# Shaping a minibinder against the sheet of FlaG

The surface covered here is a stretch of β-sheet, with aromatic and aliphatic side chains lying among charged ones. It belongs to the flagellar biosynthesis protein FlaG from an unclassified Thermofilum, possibly as one domain. A 73-residue minibinder pairs a short strand with the sheet and lays two helices across it. All structures and all gains, losses and ties below are computed, not measured.

Target sequence: MLAYIWIIGYQGTLTQQASAQQLQERIKIEAVGYSGTNLDVYIRNIGDIQVTIDAVYVINPDGSVNNYVSSLGATLTPGQMGTIQVSGVTLTAGNTYVVKVVTAKGTEATYTWTYRT

Starting binder: QFKEFPQANSPEMDRRLDRVLDRYNAVQDGNDELSAEFHDALERMEDALERGDDDDAERWLRRMERTVDDYAQ

Computed backbone of the complex, before any changes:
């Protein structure tokens, strides 16, 4: 009797939470590689929906931007990995840097490392 | 520039790649030599998959696995 009304409300909540989780963008920075001028950033869509990567920033220890790319329009389907190259990157050994990846919807992922030779 | 990473023809190879990437990120600490070795093998695996050369892709995947194993001991 009253369990019917509870189940309807509960199912609605579960469906909404599951749908929101399925619609949530999830990205991961898998690796970075530095060639002395270019930084290759490997990004995977670890979520269940397509994402569009908009920008990648390389951030200096003082918080300023080393370099970046933007307006990429780079689409990744669920499970797909892609590579974004940021050119003109100058890293100094011993410093800690951050890569920040931003999607068109505003989802962010960061990757922090200390550059050593 | 953006470039898609090709999908392997084998779910096993995909799972091994996912696992080695997770292991790499767990052990890497900004070691430039480790990053260079790993990145080179990943790039070569990408190239092999683009050519449809699954045997060569397997070889580079094994290189990545060995690189992480050596640094993790």

Each variant builds on the running best. Residues belong to the binder unless marked as the target's.

## The helices and the neighboring strand

How does L17A with D29E and S35L fare against the starting design? None of these positions has a steady hold on the target. The variant is predicted to fare worse, and it finds no reliable docking position. The contacts don't explain why.

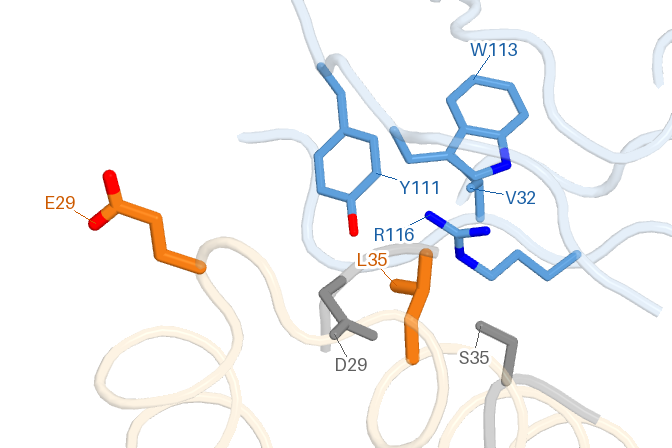
S35L and D29E near target Val32, Tyr111, Trp113 and Arg116, with old side chains gray, new ones orange and target residues blue. Here and below, any dashes link polar atoms that lie close in one sampled model; the description keeps to bonds found in a majority of the models.

Is E4I bad news for binding? Glu4, in the strand, rests against target Gln80 and hydrogen-bonds to it. No, predicted binding rises, and this becomes the running best. Isoleucine keeps the packing without the hydrogen bond, and its branched side chain probably favors the strand shape.

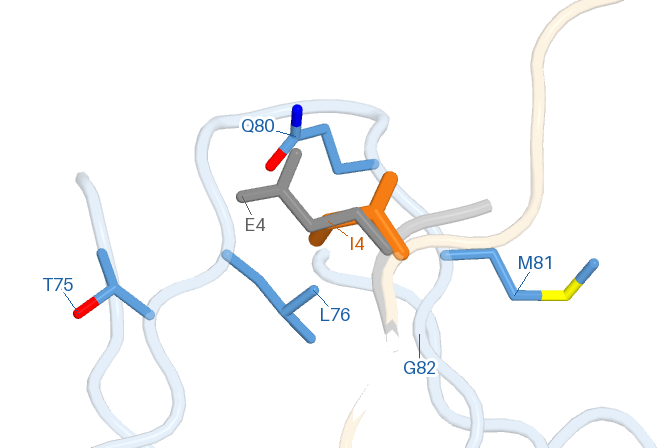
E4I beside target Thr75, Leu76, Gln80 and Met81.

Is L21W a good idea or a bad one? Leu21, in the first helix, lies against target Glu30 and Met81. A bad one, as modelled: binding drops and the binder's placement becomes uncertain. Tryptophan may be too bulky here.

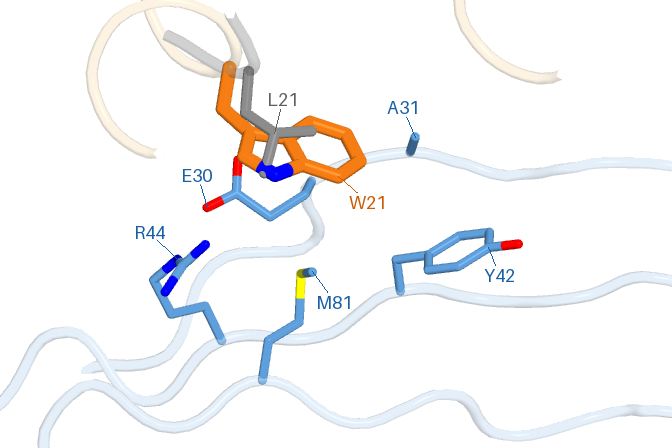
L21W among target Glu30, Tyr42, Arg44 and Met81.

How does L42G compare with the running best? Leu42, in the second helix, leans on target Tyr42. It is predicted to do worse. Glycine loses that contact, the binder shifts, and Asp22 gives up its salt bridge to target Lys28. The leucine probably helps seat the helix.

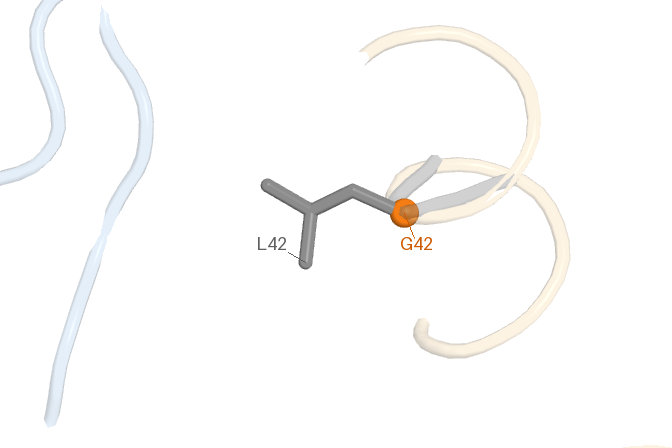
L42G, with the old binder laid onto the new pose.

Does E43Q hurt? Glu43 sits near the like-charged target Asp40. No, predicted binding is about level, and the mutation is not kept. Glutamine hydrogen-bonds to that aspartate, but Gln28 loses contact with target Tyr111, perhaps offsetting the gain.

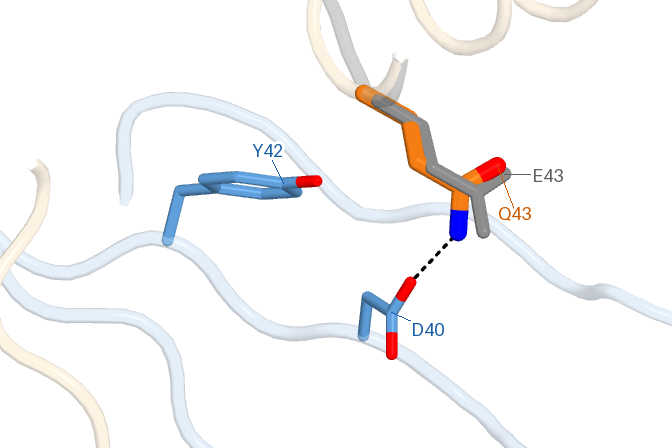
E43Q beside target Asp40 and Tyr42.

## The strand and the second helix

Is combining F2N, I4N and E46Y a good move? Phe2 nestles against target Ala74, Leu76 and Ile84, Ile4 meets target Gln80, and Glu46 hydrogen-bonds to target Tyr42 and Thr83. No, predicted binding falls steeply, and no convincing complex forms. Stripping two hydrophobic side chains from the strand is a plausible cause, though E46Y may contribute.

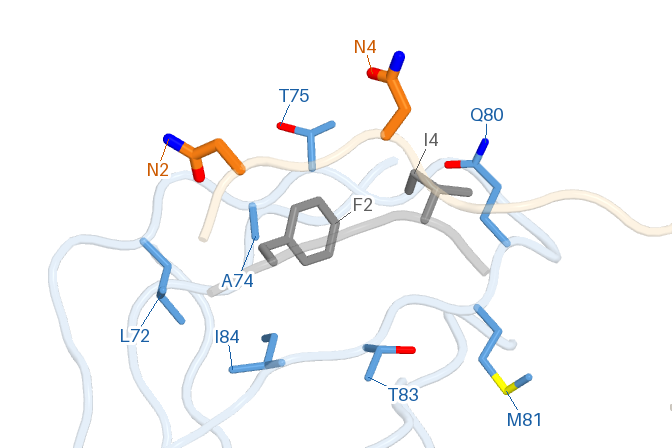
F2N and I4N near target Ala74, Gln80 and Ile84, with the variant laid onto the earlier pose.

How do Q1Y and F5M fare together? Gln1 touches target Val69 and pairs its backbone with target Gln85. Phe5 pairs with target Met81 and presses against it and target Tyr42. The prediction is far worse, with no dependable pose. Methionine may be a poor substitute for the flat ring, but either mutation could be responsible.

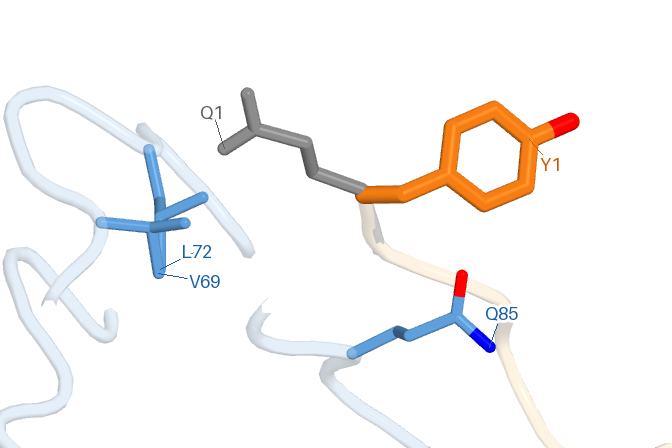
Q1Y near target Val69, Leu72 and Gln85.

Is K3E with L42E bad news? Lys3 makes a backbone hydrogen bond with target Thr83, while Leu42 covers target Tyr42. Yes, modelled binding suffers badly and the docking is unresolved. Two new negative charges, one replacing a hydrophobic contact, may sit poorly on a face that includes target Asp40.

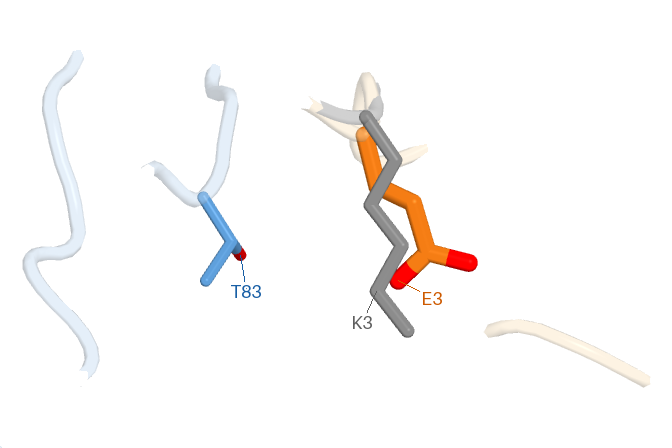
K3E beside target Thr83.

What about K3R with H39F, good idea or bad? Lys3 meets the target only through its backbone, and His39 lies over target Val32, Gly33 and Tyr42. Good: predicted affinity rises, and both carry forward. Arginine adds side-chain contact with target Thr83, and phenylalanine extends its reach to target Ala31. Elsewhere, Asn25 gains a hydrogen bond to target Tyr111, and Gly30 a backbone one to target Arg116. Fuller packing probably helps, though the credit can't be divided.

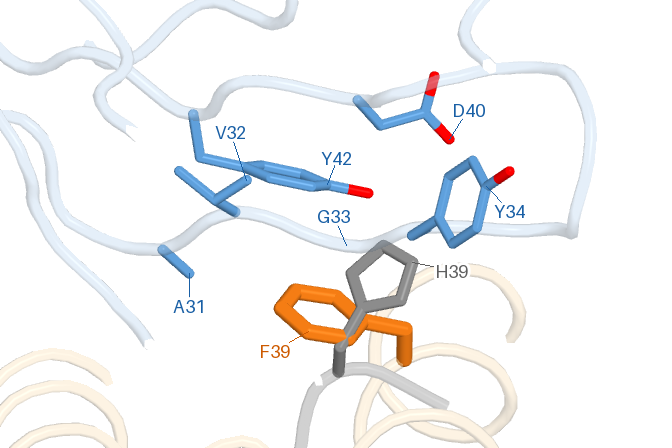
H39F over target Ala31, Val32, Gly33 and Tyr42.

## The strand, the first helix and the loops

How does the trio R3N, I4V and N25A compare? Arg3 and Ile4 lie against target Thr83 and Gln80, while Asn25 hydrogen-bonds to target Tyr111 and the backbone of target Glu30. It is predicted to fare far worse. Position 3 keeps only its backbone bond, valine just grazes the target, and alanine loses its hold. The shorter side chains seem to lack the reach.

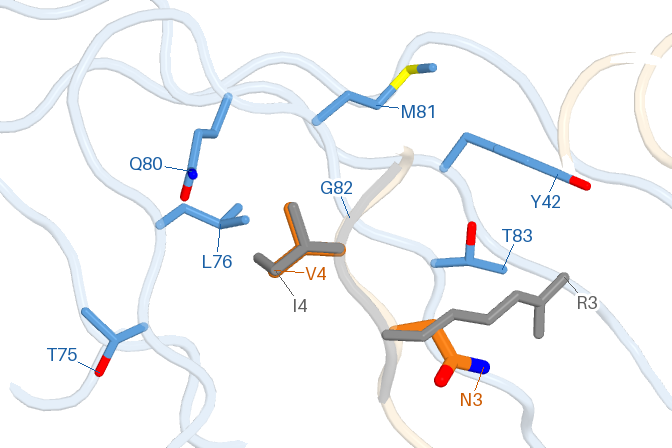
I4V and R3N near target Gln80, Met81 and Thr83.

Do R3Q, F5N and S35T spell trouble? Arg3 contacts target Thr83, Phe5 bridges target Tyr42 and Met81, and Ser35 brushes target Gly33 and Tyr34. Yes, computed binding drops sharply, with no settled placement. Loss of the Phe5 ring is again a suspect.

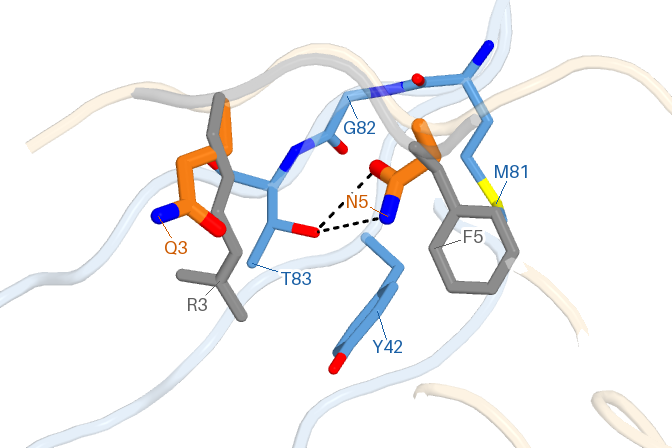
F5N and R3Q near target Tyr42, Met81 and Thr83.

Is D14A with N25V and E58D a good bet? Only Asn25 engages the target steadily, through its two hydrogen bonds and packing. No, predicted binding declines. Valine still touches target Tyr111, but its side chain cannot hydrogen-bond, which likely matters.

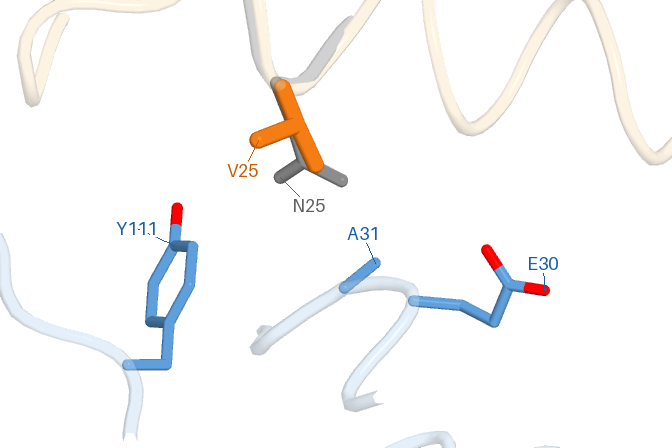
N25V near target Glu30, Ala31 and Tyr111.

How does Q1D with G30E fare? Gln1 and Gly30 form backbone hydrogen bonds with target Gln85 and Arg116, respectively. It is expected to bind less well. Aspartate keeps its bond, but glutamate only skims the arginine despite their opposite charges. The loop may need glycine's flexibility to make that backbone bond.

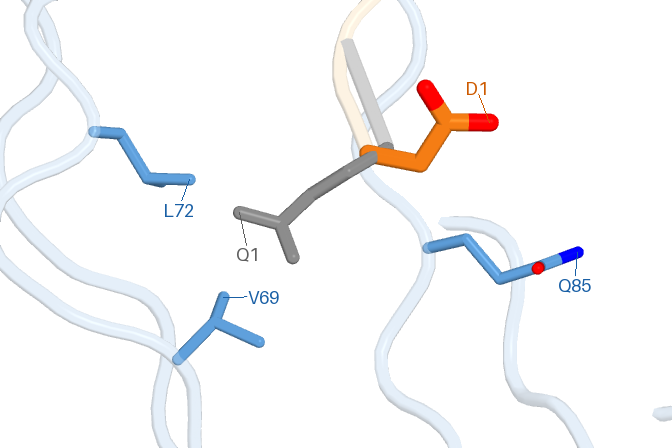
Q1D near target Val69, Leu72 and Gln85.

## Around the target's Tyr42

Is F2Y with L42A bad for binding? Phe2 occupies the patch formed by target Ala74, Leu76 and Ile84, and Leu42 rests on target Tyr42. Yes, the predicted loss is large. The new tyrosine no longer meets target Leu76, and alanine hardly reaches target Tyr42, so both hydrophobic contacts probably weaken.

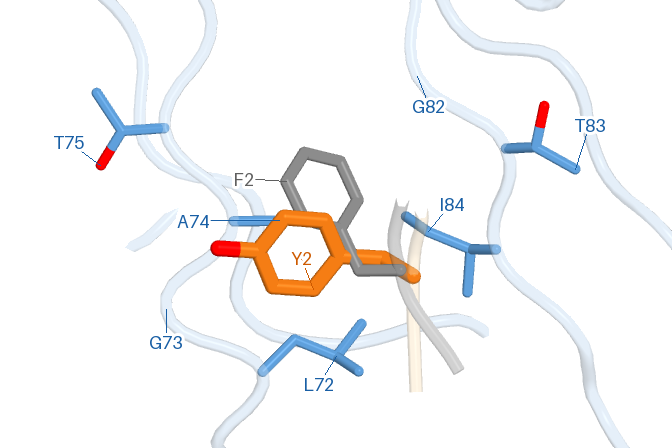
F2Y near target Ala74, Thr75 and Ile84.

Are N31D, F39W and L42S a good or a bad combination? Asn31 grazes target Arg116, Phe39 spans target Ala31 to Gly33 and Tyr42, and Leu42 shares that tyrosine. Neither: predicted binding holds steady, and the running best stays. Tryptophan now lies against target Asp40, Tyr42 and Thr83 to Gln85, serine hydrogen-bonds to the tyrosine, and Asp31 makes only glancing contact. Gln1 loses its backbone pairing. The larger ring and new hydrogen bond may make up for the missing leucine.

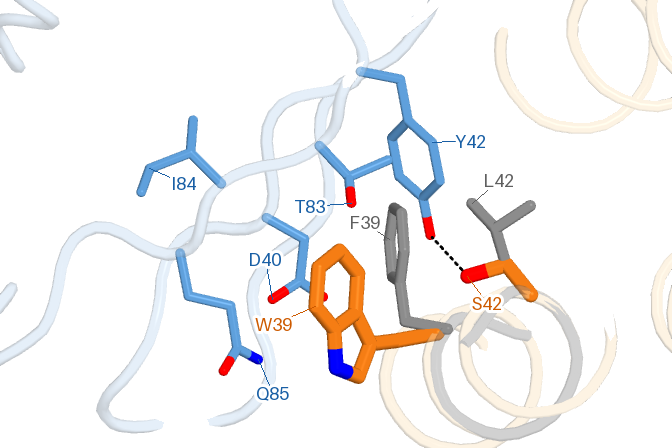
F39W and L42S near target Asp40, Tyr42 and Thr83, with the old binder laid onto the new pose.

How do F5Q, D29E and E43R compare with the running best? Phe5 contacts target Tyr42 and Met81, Asp29 forms a salt bridge with target Arg116, and Glu43 is near target Asp40. They are predicted to do far worse, leaving the pose in doubt. Any attraction between arginine and target Asp40 apparently cannot offset the other changes, which again include losing Phe5.

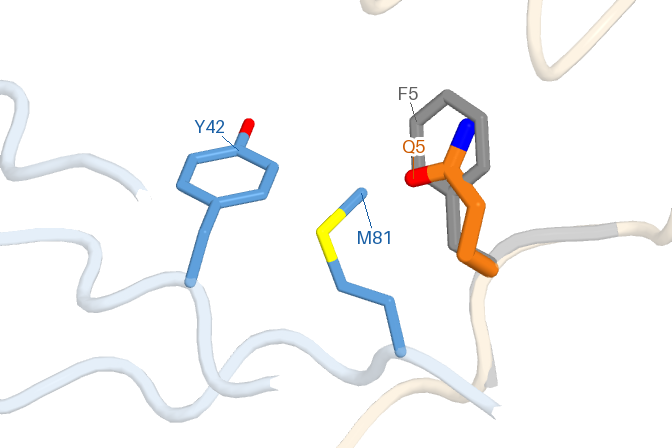
F5Q beside target Tyr42 and Met81.

## The target's tail and the sheet beside it

Is D29N with D32G and E50R bad news? Asp29 has its salt bridge to target Arg116, Asp32 pairs its backbone with that residue and touches target Thr117, and Glu50 has no steady partner. No, predicted binding improves, and all three are kept. Asn29 and Gly32 only brush the target's tail, and Arg50 stays clear, so the contacts don't explain the gain. Reducing the binder's negative charge might help.

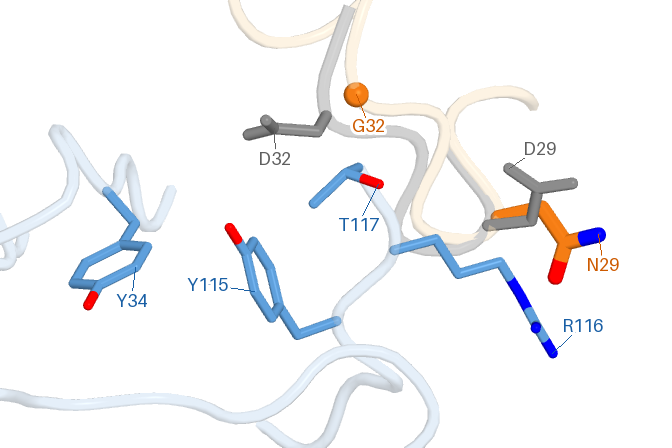
D32G and D29N near target Tyr115, Arg116 and Thr117.

Is rewriting the strand with F2W, R3N and I4E a good idea? Phe2 sits in its hydrophobic patch, Arg3 on target Thr83 and Ile4 on target Gln80. Not by the prediction, which shows a steep drop. Tryptophan touches more of the target, including Ile43 and Ile53, and glutamate regains the hydrogen bond to target Gln80, but asparagine loses the side-chain contact at position 3. Undoing the earlier gain at position 4 probably contributes.

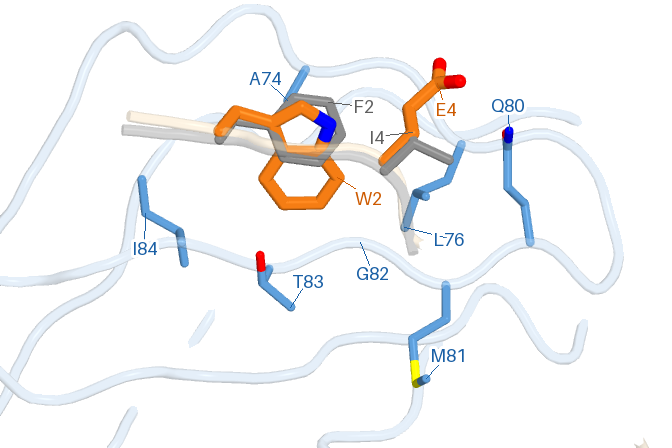
F2W and I4E near target Ala74, Leu76, Gln80 and Ile84.

How do N25V, L42A and D47S fare? Asn25 hydrogen-bonds to target Glu30 and Tyr111, Leu42 meets target Tyr42, and Asp47 has no lasting contact. Predicted binding is far worse. Valine touches target Ala31 and Tyr111 without the hydrogen bonds, and alanine scarcely meets target Tyr42. The two losses may compound.

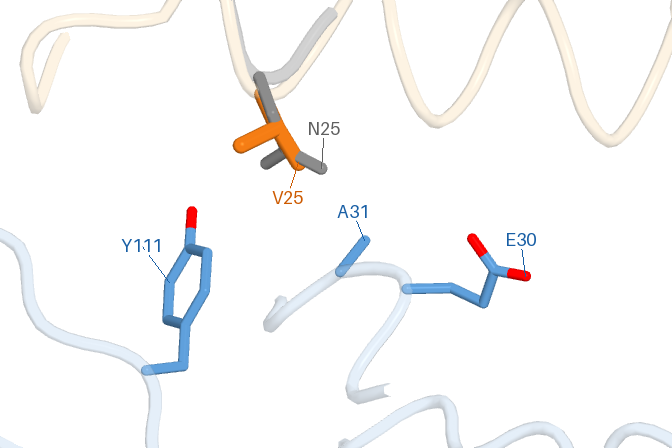
N25V beside target Glu30, Ala31 and Tyr111.

## What this surface wants

The best design carries K3R, E4I, D29N, D32G, H39F and E50R. It is predicted to bind far better than the start, with a confidently modelled interface.

Final binder: QFRIFPQANSPEMDRRLDRVLDRYNAVQNGNGELSAEFFDALERMEDALRRGDDDDAERWLRRMERTVDDYAQ

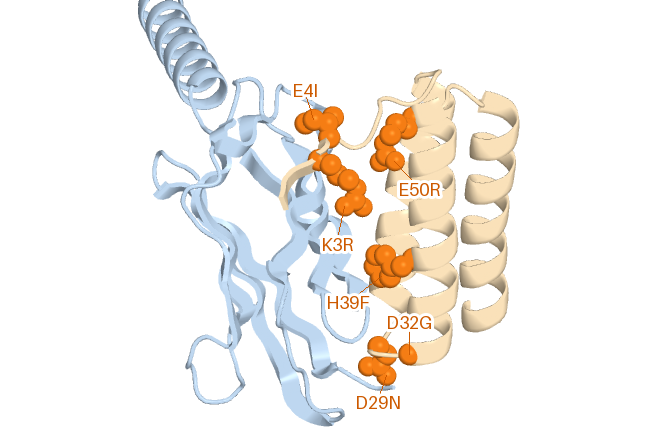
The final complex, with the target pale blue, the binder pale orange and changed side chains as orange spheres.

The predictions favor a strand that pairs with target Met81, Thr83 and Gln85 and adds side-chain packing: phenylalanine at positions 2 and 5, arginine at 3 and isoleucine at 4. On the helices, they favor Leu21 against target Glu30 and Met81, a hydrogen-bonding Asn25, and Phe39 with Leu42 over target Tyr42. Asp18 and Asp22 supply salt bridges to target Arg44 and Lys28, though neither was varied. Near the target's tail, the best design keeps Gly30 and drops two acidic side chains.

The modelled results argue against bulk at position 21, replacing either strand-side phenylalanine, losing the hydrogen bonds at 25, and shrinking Leu42, which was tolerated only as serine in the variant carrying Trp39. Most of these lessons come from combined mutations; only those at positions 4, 21, 42 and 43 were also tested singly.